# Side-chain substitutions in a minibinder for a Bosea DUF6894 protein

The target, a DUF6894 family protein from unclassified Bosea: MARFFIDSSDGETPFLDEEGLDLPDPEAARRAALAGLPDMAADRIPNGDRREFVVRVRDHDGRSLYCATMVLTGGWCTDGQDPAEHVFSPRPR

The starting design, an 84-residue minibinder: SMSEEEKERKVEELVEELKRILKRIRKRRLEGDADGAEEEIEKLAEVIAEVEALGDLSKEARGALFHFKVMLFIKTLILKEMRQ

The two are predicted to dock like this:
């Protein structure tokens, strides 16, 4: 067991974890941080074109051990323009 | 009805309460008290909802709220592991 700190950011304001979590190793801390990134699509995510959610694992010495960023981008498709077409079209060979 | 100054003070009070709840969750887990930890996790969720209900939160309050929602999710998963 060691104490790890999971910092977070909603893309505007970071929050430094002061309490921490008692977890067996850094991999457990990584898994906890990733599991803590909720599906924010249903929450009050602004109707903006981009949002970044960040979690960061620190050890008790303040060293950053792992960082994950989840990026949500969206936009209305305009006449004849589909920003997602490269994802849903067959890839050229 | 609530002034911006009153709302800001209330948010600060609720954030401090959220920090205290996280400390109690940690204490209950270290004691092996899964039922006590669950009670505190439920209170964490209730106070988070109270902050959300204030509406029109500052950037700082939104950042804090996001953090505590992340912690709520993590603590809930850890409690499930504790009971196995």
């Amino acid at each position: 067991m060691a104490r790890f700190f999971i910092d977070s950011s909603d893309g505007e304001t970071p929050f430094l974890d002061e309490e921490g979590l008692d977890l067996p190793d850094p991999e457990a801390a990584r898994r906890a941080a990733l599991a803590g990134l909720p599906d924010m699509a249903a929450d009050r995510i602004p109707n903006g074109d981009r949002r970044e959610f960040v979690v960061r694992v620190r050890d008790h010495d303040g060293r950053s051990l792992y960082c994950a960023t989840m990026v949500l981008t969206g936009g209305w498709c305009t006449d004849g323009q589909d920003p997602a077409e490269h994802v849903f079209s067959p890839r050229p060979r | 009805s609530m002034s911006e100054e009153e709302k800001e003070r209330k948010v600060e009070e609720l954030v401090e309460e959220l920090k205290r709840i996280l400390k109690r969750i940690r204490k209950r887990r270290l004691e092996g008290d899964a039922d006590g930890a669950e009670e505190e996790i439920e209170k964490l969720a209730e106070v988070i909802a109270e902050v959300e209900a204030l509406g029109d939160l500052s950037k700082e309050a939104r950042g804090a709220l996001f953090h505590f929602k992340v912690m709520l999710f993590i603590k809930t998963l850890i409690l499930k592991e504790m009971r196995q």

The site combined a helical stretch of the target, including A32, G36 and D39, with strand residues such as I6 and S8 and loops carrying F15 and several acidic side chains. The binder's helix 3 covered most of this surface, while its helix 1 met the target around E19 and D22. All structures and binding effects described here were computed, and none has been tested experimentally.

## Trial 1: R26->K

R26->K was predicted to be very harmful. In binder helix 1, the arginine had lain against target R3 and E19 and formed a salt bridge with target D22. With lysine, the model could not place the binder reliably. Since the charge was unchanged, arginine's reach or broad, flat tip probably mattered.

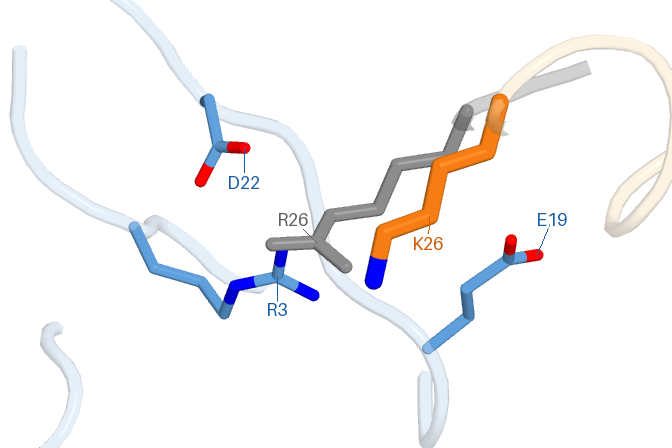
R26->K beside target R3, E19 and D22, with the old side chain gray, the new one orange and target residues blue. The close-ups each come from a single predicted structure, whose polar contacts are dashed; only those that persist from model to model count as bonds in the text.

## Trial 2: V70->L

V70->L was far superior by the score and became the current lead. Both side chains rested on target G36 from helix 3, and binder F73 now also reached target G36 and D39. Glycine leaves room on a helix surface, which the longer leucine may have filled better.

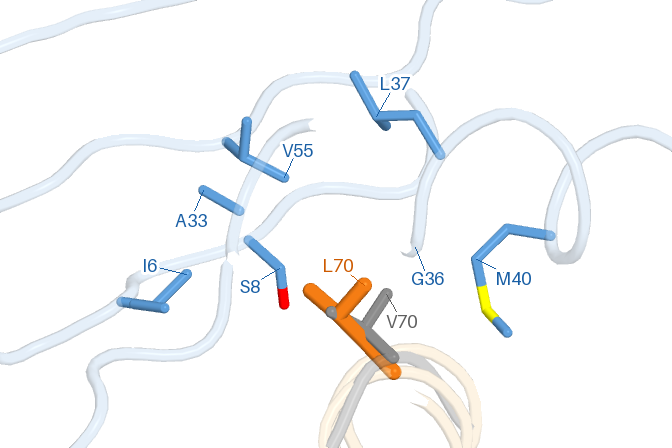
V70->L with target G36 and nearby I6, A33, M40 and V55.

## Trial 3: K59->P

K59->P was predicted to be harmless but brought no gain, so the lead stood. This helix 3 position hydrogen-bonded to target T13 through its backbone. Proline preserved that bond, suggesting that the side chain contributed little.

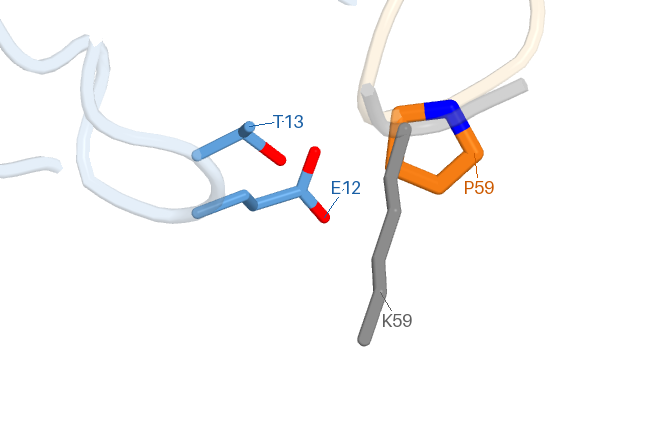
K59->P near target E12 and T13.

## Trial 4: K23->R/R29->E

The helix 1 pair K23->R/R29->E scored about level with the lead and was not kept. Binder R23 added a salt bridge to target E19, while binder E29 lost the arginine's hydrogen bond to the backbone of target D22. The changes may have offset each other, or both may have been minor.

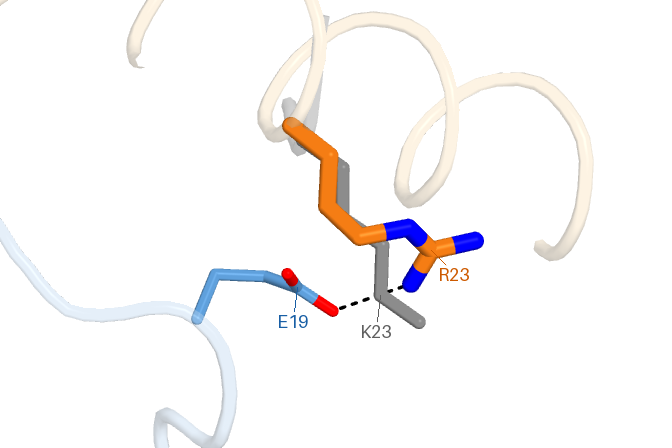
K23->R next to target E19.

## Trial 5: F68->L

F68->L was expected to hurt badly. The phenylalanine in helix 3 had leaned on target F15, and its replacement left no dependable model of the complex. Leucine is also hydrophobic, so the ring's size or flat face was the likely requirement.

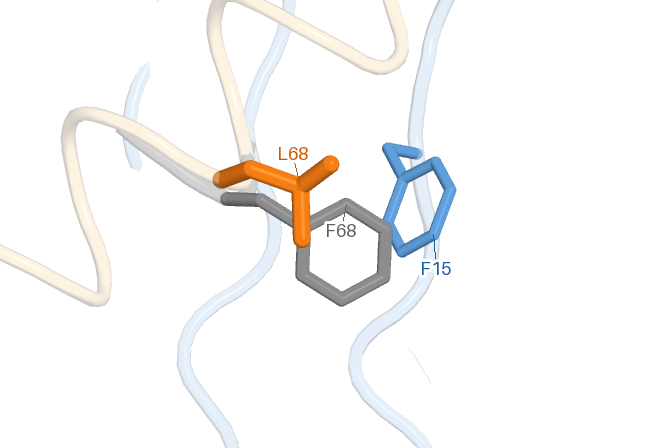
F68->L beside target F15.

## Trial 6: K23->D/L70->I

K23->D/L70->I was far inferior by the score. Binder K23 had touched target E19, which the aspartate hardly reached. Binder I70 still met target G36 and added target M40. An acid near an acidic loop could be unfavorable, as could isoleucine's valine-like branching, but the pair did not separate these explanations.

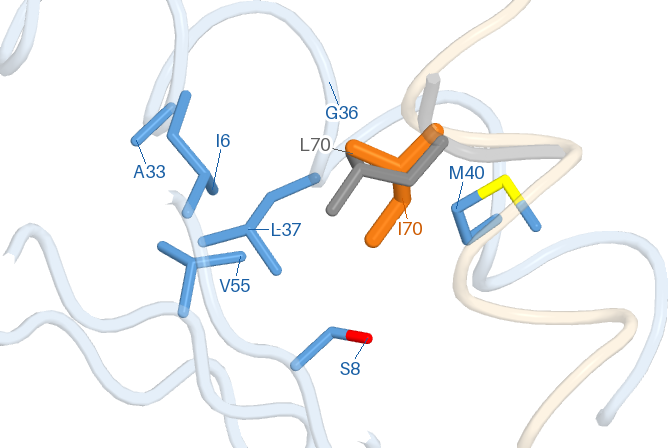
L70->I with target G36, M40 and their neighbors.

## Trial 7: F73->K/K75->N

F73->K/K75->N, both in helix 3, was predicted to be helpful and became the current lead. Binder F73 had covered target A35, G36 and D39; lysine kept the latter two and formed a salt bridge with D39. Binder N75 largely gave up the old lysine's contact with target L21, and binder K23 gained a salt bridge to target E19. Better charge pairing was a plausible cause, though neither substitution was tested alone.

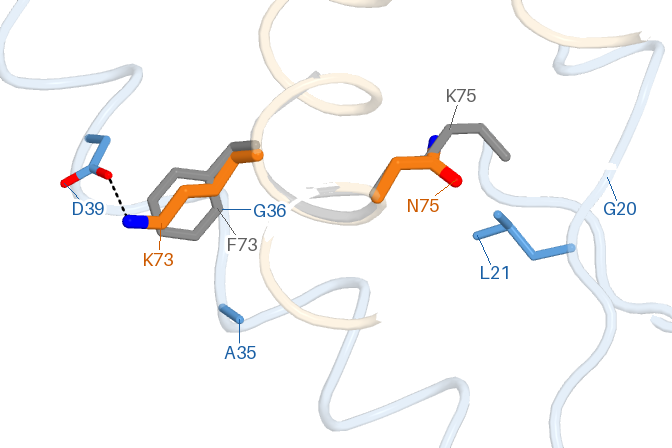
F73->K/K75->N with target L21, A35, G36 and D39.

## Trial 8: R62->L/F68->I

R62->L/F68->I was predicted to be strongly harmful. In helix 3, leucine lost the arginine's salt bridge to target E12, and isoleucine failed to hold the ring's contact with target F15. Trial 5 made the missing ring a likely culprit, without clearing the other substitution.

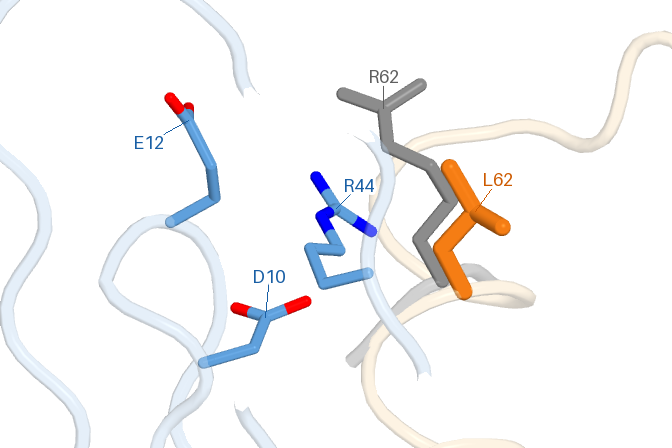
R62->L near target D10, E12 and R44.

## Trial 9: R62->E/I78->L

R62->E/I78->L made no appreciable difference to the score, and the lead remained. Binder E62 lost the salt bridge with target E12 and only grazed target D10. Farther along helix 3, leucine touched target L23 just as isoleucine had, a conservative exchange between hydrophobic side chains.

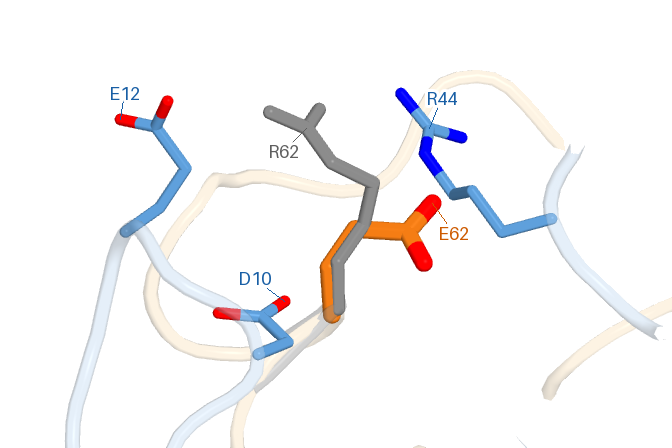
R62->E with target D10, E12 and R44.

## Trial 10: L70->Q

L70->Q was expected to hurt considerably. Glutamine traded the leucine's packing on target G36 for a hydrogen bond to the backbone of target A33. That bond probably could not repay the cost of putting a polar amide in largely nonpolar surroundings.

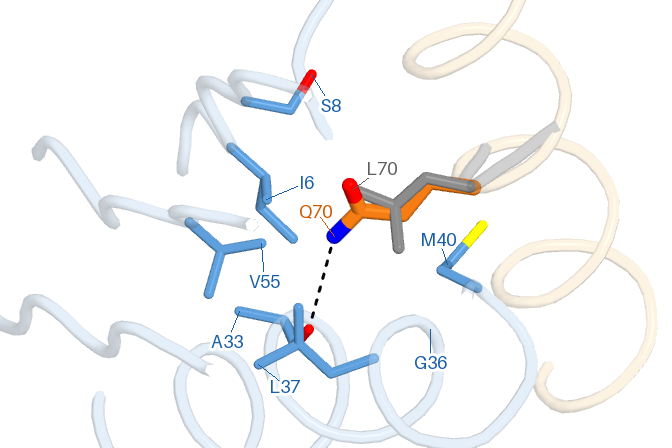
L70->Q with target A33, G36 and surrounding residues.

## Trial 11: A64->Y/K73->E

A64->Y/K73->E was inferior to the lead by the score. Binder Y64 touched target F15, as alanine already had from this spot in helix 3. Binder E73 replaced the salt bridge to target D39 with a meeting of negative charges. Repulsion would explain the decline, although the bulky tyrosine may have contributed.

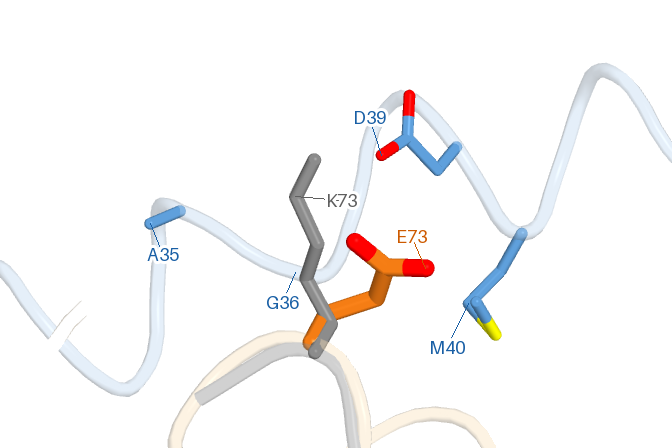
K73->E beside target A35, G36, D39 and M40.

## Trial 12: L22->E/L30->F

L22->E/L30->F was predicted to be harmless, with no advantage over the lead. Binder L22 had only brushed target E19; glutamate made fuller contact but sat near the like-charged target D17. Binder F30 lost the leucine's contact with target D22. These helix 1 positions appeared tolerant, at least in combination.

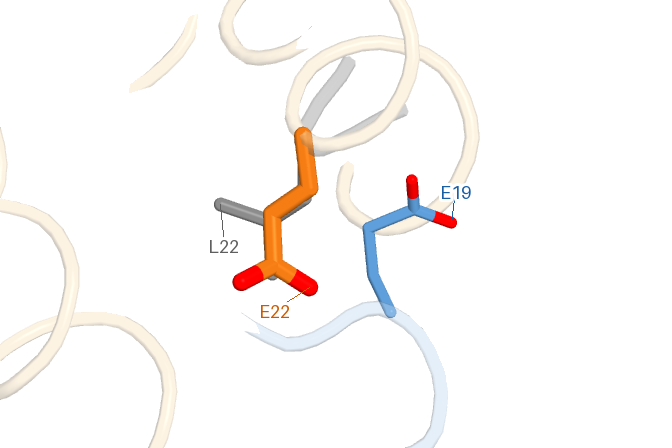
L22->E near target E19.

## Trial 13: R62->E

On its own, R62->E was expected neither to help nor to hurt, and it was not adopted. The arginine's salt bridge to target E12 disappeared, and binder K59 formed one instead. That may have compensated, but the bridge already looked dispensable in trial 9.

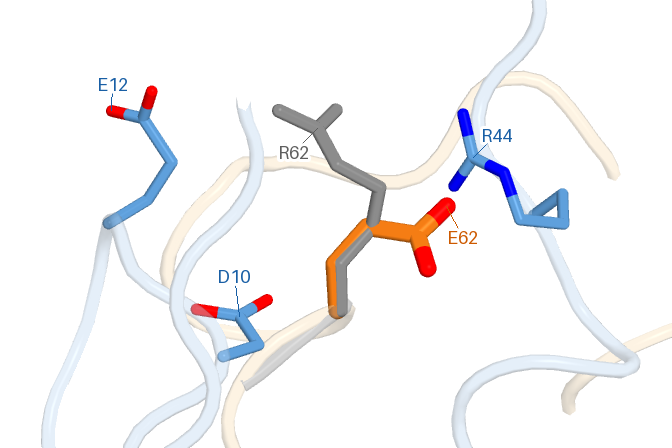
R62->E alongside target D10, E12 and R44.

## Trial 14: H67->K

H67->K was predicted to be severely harmful. The histidine in helix 3 had hydrogen-bonded to target S8 while nestling against target F15 and D17. Lysine left the binder's placement uncertain. A flexible charged chain presumably could not replace a compact ring that both packed and hydrogen-bonded.

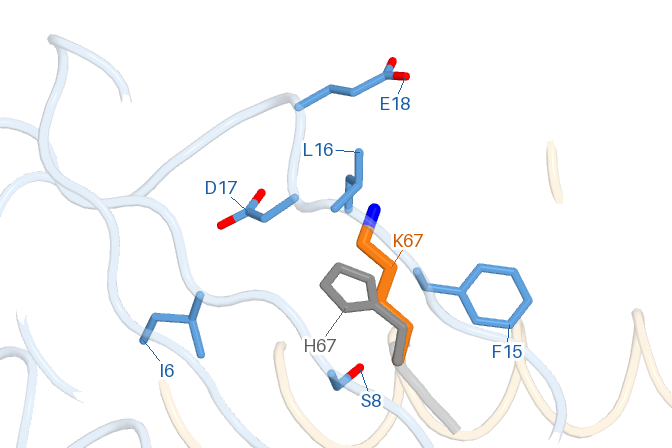
H67->K with target S8, F15, D17 and their neighbors.

## Trial 15: G63->F/A64->Q

By the score, G63->F/A64->Q was far inferior. Binder G63 had scarcely met the target, whereas phenylalanine touched target S8, S9, D10, T13, F15 and M40. Binder Q64 kept the alanine's contact with target F15. Meanwhile, binder K23 and R26 lost their salt bridges to target E19. The ring may have crowded helix 3 and shifted the binder, though glutamine's role was unresolved.

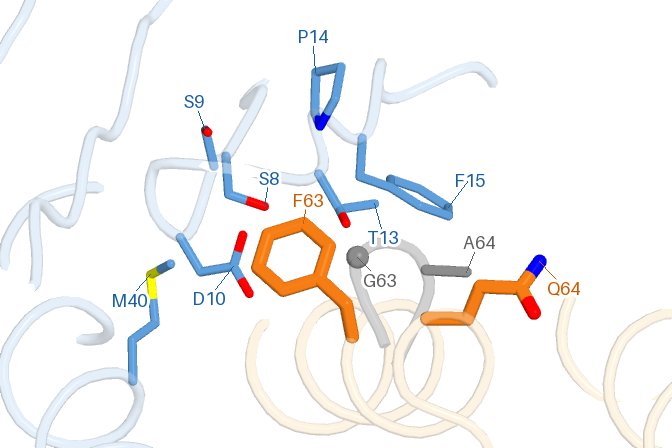
G63->F/A64->Q with target S8, D10, T13, F15 and M40.

## Trial 16: L70->Y

L70->Y was expected to hurt. Tyrosine extended beyond the leucine's contact with target G36 to target I6, A33, M40 and V55, and hydrogen-bonded to the A33 backbone. Binder K23 lost its salt bridge to target E19. The broader contact did not translate into a better score, perhaps because tyrosine was too bulky or polar here.

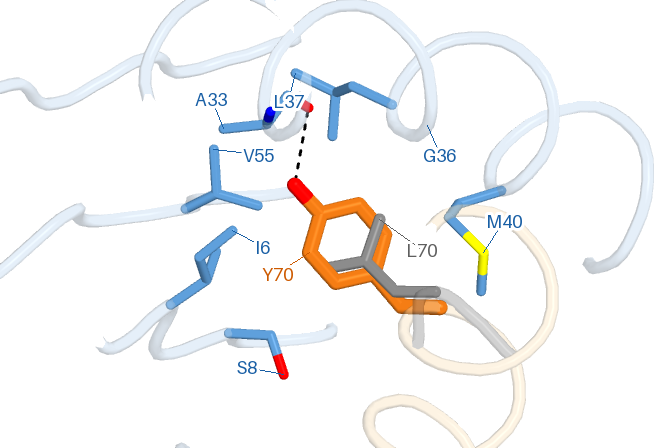
L70->Y with target I6, A33, G36, M40 and V55.

## The final design

The best design came from trial 7 and carried V70->L/F73->K/K75->N. It was far superior to the start by the score, with a confidently modeled interface.

Its sequence: SMSEEEKERKVEELVEELKRILKRIRKRRLEGDADGAEEEIEKLAEVIAEVEALGDLSKEARGALFHFKLMLKINTLILKEMRQ

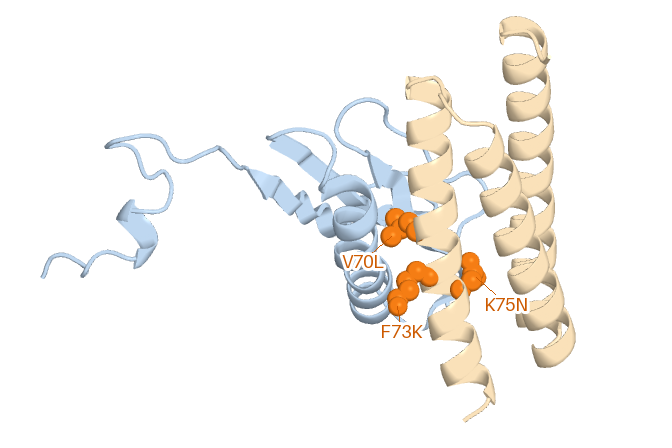
The final complex, with the target pale blue, the binder pale orange and side chains that differ from the start as orange spheres.

## What the target wants from a binder

The predictions favor an interface centered on binder helix 3, with histidine at 67 against target S8, F15 and D17, phenylalanine at 68 against target F15, and leucine at 70 over target G36. Binder F66, M71 and I74 supplied further packing but were never varied.

Around that core, the models favor arginine at binder position 26, facing target E19 and D22. Positive charges also appear suitable at binder 73, opposite target D39, and binder 23, opposite target E19, although that evidence came from paired substitutions. Binder positions 59 and 62 tolerated proline and glutamate, respectively.

The predictions argue against lysine at binder 26 or 67, losing the ring at 68, and valine, glutamine or tyrosine at 70. More tentatively, they discourage acids at binder 23 and 73 and added bulk at 63 and 64. Side-chain shape and chemistry appeared to matter more than how much of the target a residue touched.